# Fitting a minibinder to a mixed nonpolar and charged surface

How can a protein cover greasy side chains while accommodating the charges beside them? Burying nonpolar surface is generally favorable, but taking water from a charged group is costly unless another polar partner replaces it. This site on bacterial 2-amino-4-hydroxy-6-hydroxymethyldihydropteridine pyrophosphokinase poses that problem, with leucines, alanines and a tryptophan lying near an aspartate and arginines.

Target sequence: MTNTRCTASGRWVTAYLGLGSNMGDAAGNCRKGLSLLDATDGVSVTAVSPFYNSAPVDYTDQDWFVNGAAEIETSLSPLALLDCVKLIEWAVGRRPGIRFGPRILDMDILLYDHRVIVASGLAVPHPRMAKRMFVLKPLCDINPDIVHPVLGVTMGSLLRSCNDPEQRIKPVD

Starting minibinder, 81 residues: MNLSPEELKEKGKIAKEIKELAERSTFMKESYGKEFMDAVQGLYEAGEKADAEAYEKYFRIFKRMYERDPLLRALFPDDLE

Here is the predicted structure of the unmutated complex.
């Protein structure tokens, strides 16, 4: 029962989020973020992919990441959803007495309905998703028929075209 | 409960930070609305004035919302108590 007022805008849409963490209990961080998200008025997590260990691409000294994806239904506007995920990132990384602890969870909005959005701080579809194995594989586990609204092709097609041998991933057991 | 004037001023500073975060967040404005903003403003003002009675009044309102919202609890673990 919610007594937080923010009434649903009357329209719920499907959105997809990418999740990543490479610090501490990385899979646990992702699960905590999803738990906070699912408990948020105006958001319902409807599917969660398996998580994957992925090799660091841009930084040679980093540990492997844990990555996954989630399907949500939401009545939040794109900017409200962005703010919500940023608050969840803060909450998961929060330490007592420090508002800005280390960022140990990344949550990215990958897709929001079929919309193309370019605004300050928000680009949807996520500009790098189409070539990232650690995004495409989890999304395909949820639904390979998701269509990229700019490219006009499915996530399954993008995944099959993703041939970068440097992007190594394997399921988290 | 038995907060000293110095403790009340510290709580007021924390309430100010929460107020400022909420003011710049589209999500918090849409989800928590005026009741939350008024409670946090009241906590800030009461703490700044070291007004324990006013502080306890607004803390009770804030706590009601806070206890029911896992994200608020995760963001502000007992910072104002």
């Amino acid at each position: 029962m919610t007594n937080t007022r923010c009434t649903a805008s009357g329209r719920w849409v499907t959105a997809y989020l990418g999740l990543g963490s490479n610090m501490g209990d990385a899979a646990g961080n992702c699960r905590k973020g999803l738990s906070l998200l699912d408990a948020t008025d105006g958001v319902s997590v409807t599917a969660v992919s398996p998580f994957y260990n992925s090799a660091p691409v841009d930084y040679t000294d980093q540990d492997w990441f844990v990555n996954g994806a989630a399907e949500i239904e939401t009545s939040l506007s794109p900017l409200a959803l962005l703010d919500c995920v940023k608050l969840i990132e803060w909450a998961v990384g929060r330490r007592p007495g420090i508002r800005f602890g280390p960022r140990i969870l990344d949550m990215d909005i990958l897709l929001y309905d079929h919309r193309v959005i370019v605004a300050s701080g928000l680009a949807v579809p996520h500009p790098r998703m189409a070539k990232r194995m650690f995004v495409l594989k989890p999304l395909c586990d949820i639904n390979p028929d998701i269509v990229h609204p700019v490219l006009g092709v499915t996530m399954g097609s993008l995944l099959r075209s993703c041939n970068d041998p440097e992007q190594r991933i394997k399921p988290v057991d | 409960m038995n907060l000293s004037p110095e403790e009340l001023k510290e709580k007021g500073k924390i309430a100010k930070e929460i107020k400022e975060l909420a003011e710049r967040s589209t999500f918090m404005k849409e989800s928590y609305g005026k009741e939350f903003m008024d409670a946090v403003q009241g906590l800030y003002e009461a703490g700044e004035k070291a007004d324990a009675e006013a502080y306890e009044k607004y803390f009770r309102i804030f706590k009601r919302m806070y206890e029911r919202d896992p994200l608020l609890r995760a963001l502000f673990p007992d910072d104002l108590e």

All structures and binding effects here are computed predictions, not measurements. Each round mutates the template, the best binder design so far, and mutations carry forward only when the variant replaces it.

## Round 1

Binder L71, in helix 5, rests against target L87 and I88. What does L71I do?

It is expected to hurt, and the template stays. No reliable bound arrangement emerges. Isoleucine branches closer to the backbone than leucine, which may suit this helical position poorly.

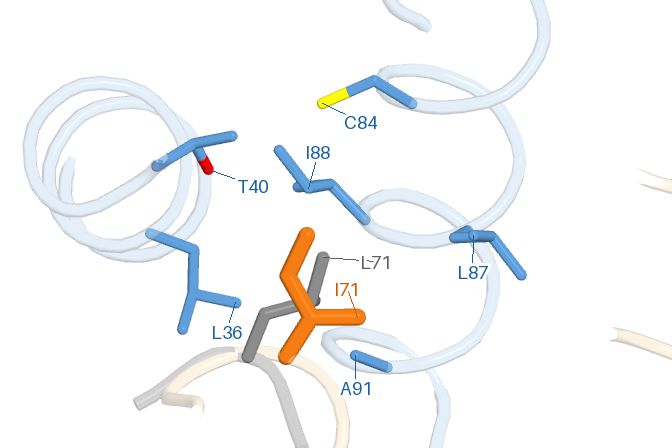
L71I near target L87 and I88, with the old side chain gray, the new one orange and target residues blue. Each close-up shows one of several predicted models, with close polar atoms joined by dashes; the text counts only contacts that most of the models share.

## Round 2

Binder loop residue S25 grazes target D83 and L87, while R68 in binder helix 4 has no lasting target contact. How does S25H+R68Y fare?

It is a poorer predicted binder and is dropped. H25 hydrogen-bonds to D83 and meets L87, but binder T26 and F27 lose target A80, and binder L75 loses L87. Histidine may displace its neighbors, though R68Y could also contribute.

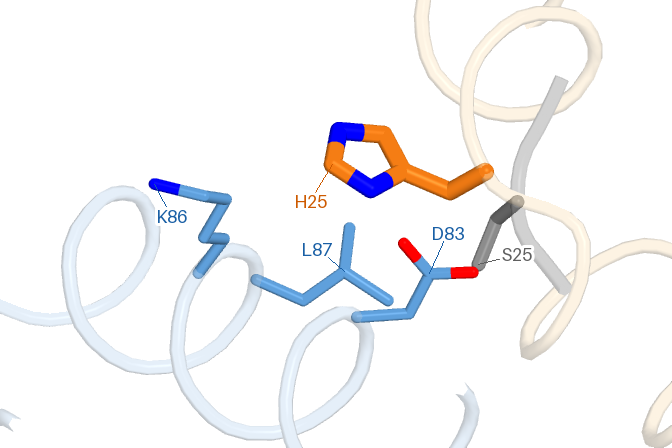
S25H beside target D83, K86 and L87.

## Round 3

Binder Y32 in helix 2 brushes target R5, and P70 in helix 5 sits against target A39. What follows from Y32E+P70W?

Predicted binding is far worse, so the template stands. The model cannot place the variant confidently. Tryptophan may be too bulky beside A39, but the new glutamate could also be responsible.

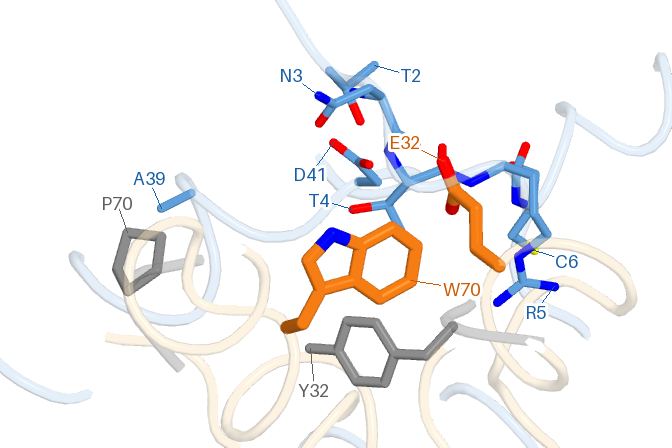
Y32E+P70W laid onto the template's pose, near target R5 and A39.

## Round 4

In binder helix 2, T26 touches target A80 and hydrogen-bonds to D83 through both side chain and backbone, while E30 skims target R5 and A80. What about T26V+E30T?

The pair is predicted to bind better and becomes the template. V26 keeps the A80 contact and the backbone bond, while T30 has no stable partner. Valine resembles threonine without the hydroxyl and may suit nonpolar A80, although neither mutation is tested alone.

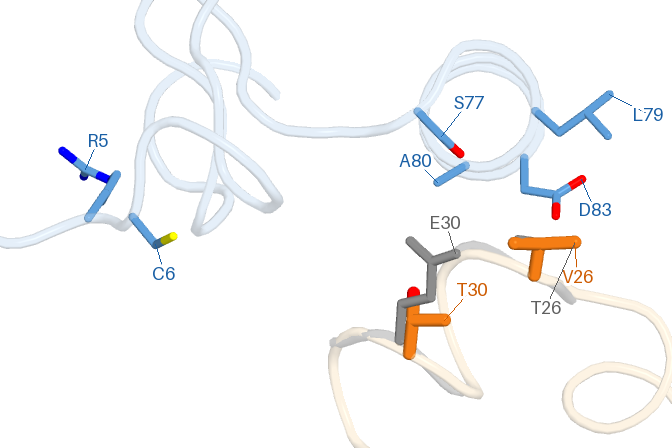
T26V+E30T with target R5, A80 and D83.

## Round 5

Binder E17 in helix 1 forms a salt bridge with target R99. Binder L75 in helix 5 covers target L87, W90 and A91, with a backbone hydrogen bond to R94. How does E17Q+L75A compare?

It is a far poorer predicted binder and is discarded. Its placement is uncertain. Removing a charge and a large nonpolar side chain together may cost too much in this template.

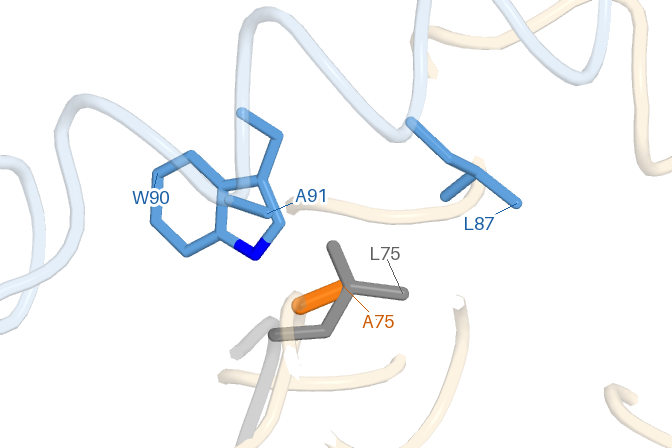
L75A facing target L87, W90 and A91.

## Round 6

Binder S25 only lightly touches target D83 and L87. What happens with S25N alone?

The variant is predicted to bind far worse and is not kept. With no dependable complex to inspect, contacts cannot explain why.

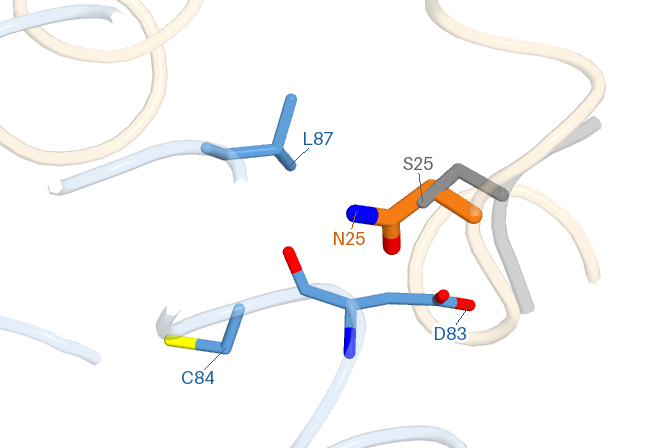
S25N overlaid on the template's pose, near target D83, C84 and L87.

## Round 7

Binder R60 in helix 4 makes no persistent target contact, and S25 still grazes target D83 and L87. What does S25N+R60Q give?

It is expected to hurt greatly, leaving the template unchanged. The bound position is again unresolved, so removing this arginine offers no evident rescue.

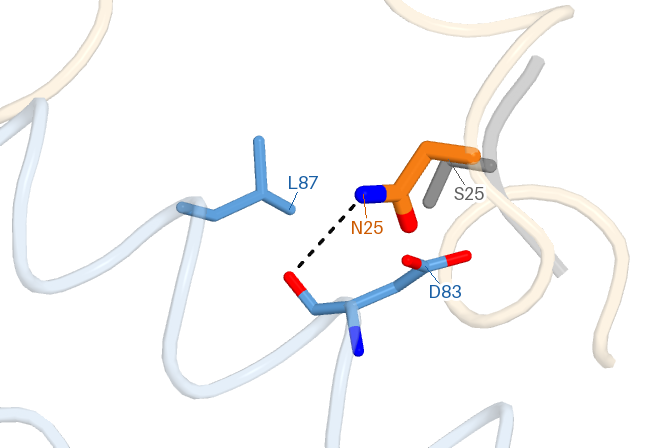
S25N beside target D83 and L87.

## Round 8

Binder E17 pairs with target R99, while S25 lies at the edge of target D83 and L87. How does E17Q+S25N fare?

This is a better predicted binder and the new template. N25 settles against D83 and L87, Q17 only brushes R99, and binder F27 loses its backbone bond to D83. Comparison with round 6 shows that E17Q is expected to help when N25 is present, though the contacts do not explain this dependence.

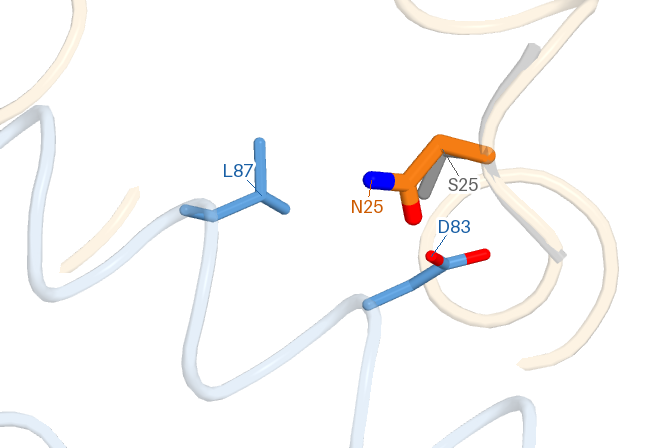
S25N with target D83 and L87.

## Round 9

Binder N25 lies against target D83 and L87, and binder L75 contacts target L87, W90, A91 and R94. What is the effect of N25D+L75V?

Predicted binding is far worse, and both are dropped. No trustworthy arrangement results. Aspartate may repel D83, and valine's branching may strain helix 5, but these effects cannot be separated.

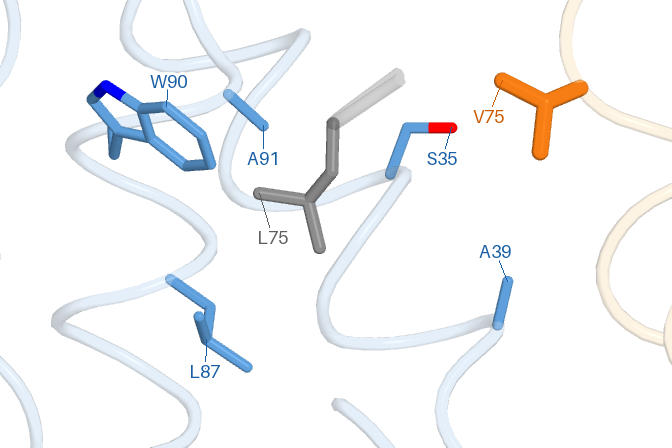
L75V laid onto the template's pose, near target L87, W90 and A91.

## Round 10

Binder R24 in helix 1 just reaches target D83, and binder P70 meets target A39. What does R24V+P70L do?

It gives a far poorer predicted binder, so the template remains. Its position on the target is unclear. Losing a positive charge near D83 or losing proline's compact ring could be responsible.

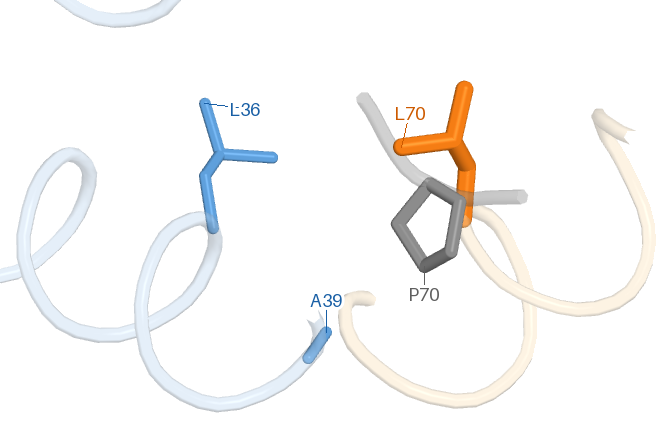
P70L overlaid on the template's pose, beside target L36 and A39.

## Round 11

Binder F27 in helix 2 nestles among target T40, L76, A80, D83, C84 and L87. What follows from F27S?

This mutation is expected to hurt severely and is rejected. No convincing complex forms in the model. Small, polar serine probably leaves the ring's largely nonpolar pocket empty.

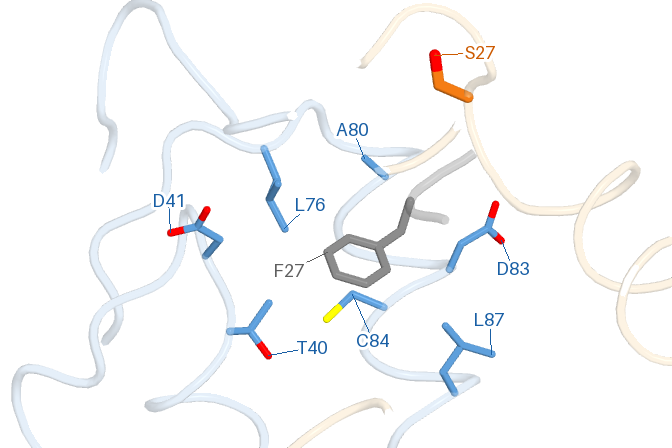
F27S laid onto the template's pose, among target T40, L76, A80, C84 and L87.

## Round 12

Binder T30 skims target A80, while binder L75 covers target L87, W90 and A91 and has a backbone bond to R94. How does T30E+L75A compare?

It is predicted to bind better and becomes the template. The restored E30 remains marginal. A75 touches L87 and makes backbone hydrogen bonds with W90 and R94. Binder N25 gains a hydrogen bond to the target D83 backbone but leaves L87, and binder L21 loses its packing against L87 and W90.

Alanine may let helix 5 sit closer. This variant differs from that of round 5 only by having N25 and E30, so the setting appears to matter.

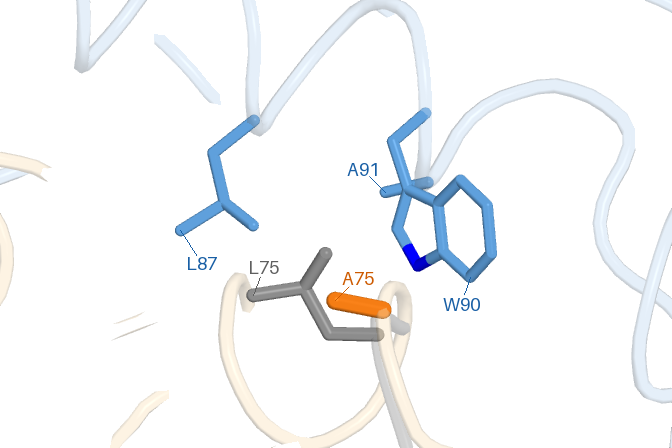
L75A beside target L87, W90 and A91.

## Round 13

Binder Q17 makes glancing contact with target R99. What does Q17F change?

Predicted binding is about the same, so the template keeps Q17. F17 lies against target W90 and F100, yet these aromatic contacts bring no clear net gain.

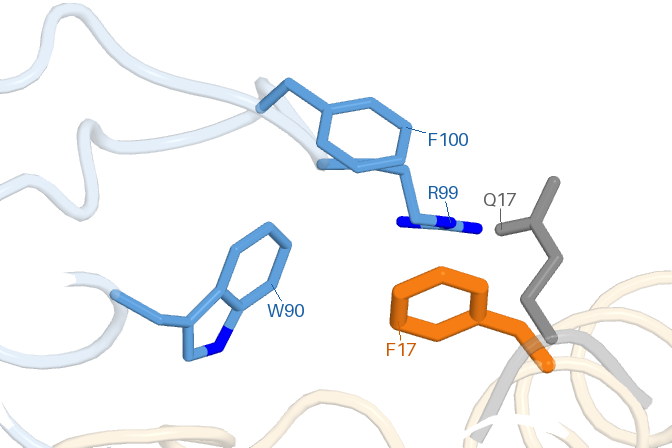
Q17F with target W90, R99 and F100.

## Round 14

Binder L21 in helix 1 now scarcely reaches target L87. What happens with L21M?

It is expected to help and joins the template. M21 rests on target W90, while binder A75 gains target A91 and binder P77 loses target P96. Methionine's longer, flexible chain probably reaches the tryptophan more easily in this arrangement.

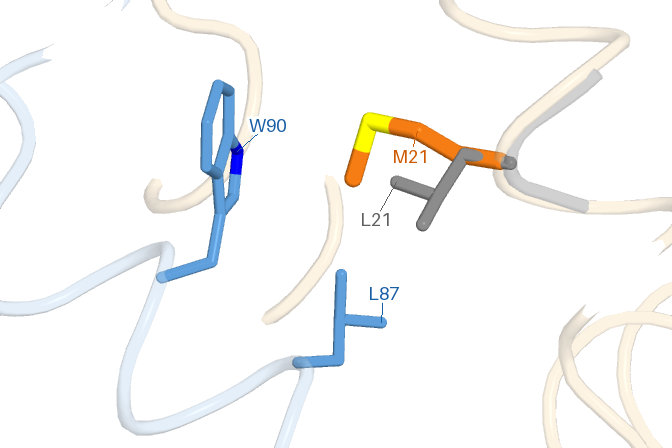
L21M near target L87 and W90.

## Round 15

Binder L71 contacts target L87 and I88, and binder loop residue D79 forms salt bridges with target R94 and R99. How does L71M+D79S fare?

It is a poorer predicted binder and is set aside. M71 keeps the same partners, whereas S79 merely grazes R94. The lost salt bridges are the likelier cause, although methionine may contribute.

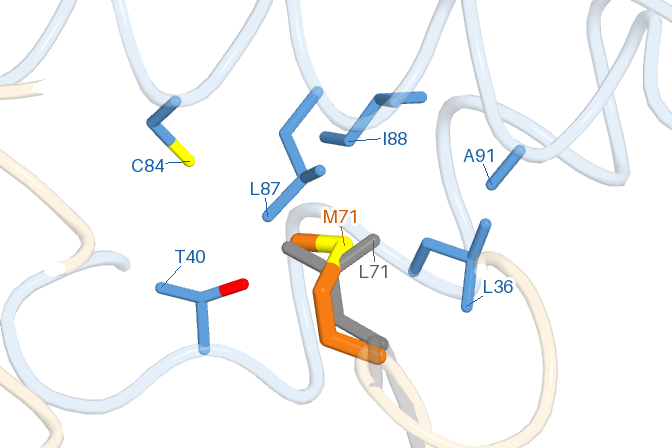
L71M among target L36, L87 and I88.

## Round 16

Binder Q17 and Y32 lightly touch target R99 and L87, respectively. What does Q17M+Y32V give?

It is predicted to bind far worse, and the template holds. The variant has no reliable placement. Since position 17 tolerates phenylalanine, suspicion falls on losing Y32, which might support the binder's fold.

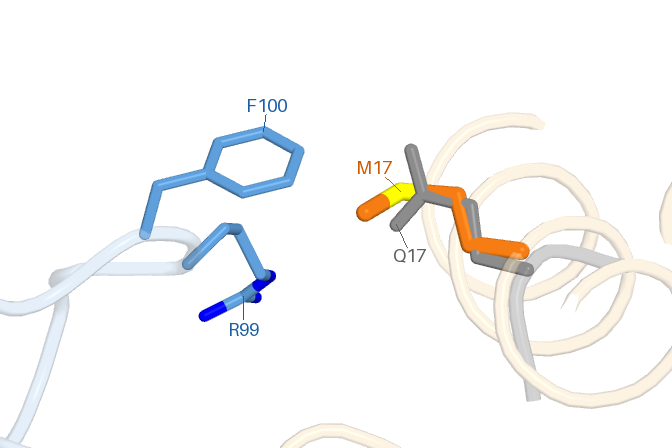
Q17M overlaid on the template's pose, near target R99 and F100.

## The final design

The best design is the template from round 14, carrying E17Q+L21M+S25N+T26V+L75A. It is a far better predicted binder than the start, with a confidently modelled interface.

Final sequence: MNLSPEELKEKGKIAKQIKEMAERNVFMKESYGKEFMDAVQGLYEAGEKADAEAYEKYFRIFKRMYERDPLLRAAFPDDLE

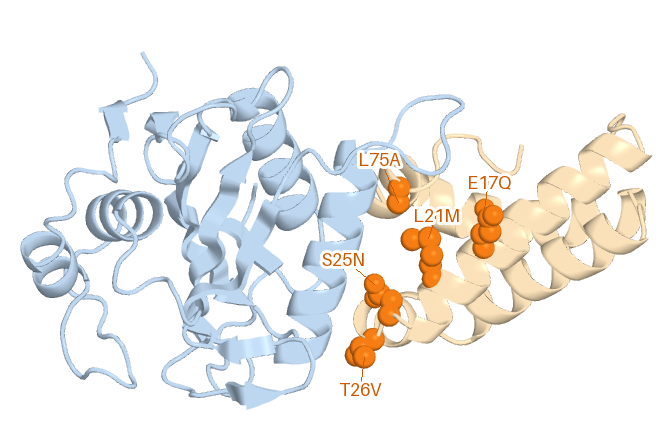
The final complex, with the target pale blue, the binder pale orange and side chains that differ from the start as orange spheres.

## What this target wants

The predictions favor a nonpolar center: an aromatic F27 in the pocket by target C84, binder M28 and L71 against target L87, and a flexible M21 reaching target W90. Compact binder residues V26, P70 and A74 meet target A80, A39 and L36, respectively.

Around that center, they favor binder N25 hydrogen-bonding to the target D83 backbone, a small A75 making backbone bonds with target W90 and R94, and an acidic binder D79 pairing with target R94 and R99. Context matters: N25 is favored with Q17, and A75 with N25 and E30 present.

The predictions argue against serine at binder position 27 and isoleucine at 71. Paired mutations also suggest, less certainly, avoiding larger residues at 70, histidine or aspartate at 25, replacement of Y32 and loss of the charge at 79.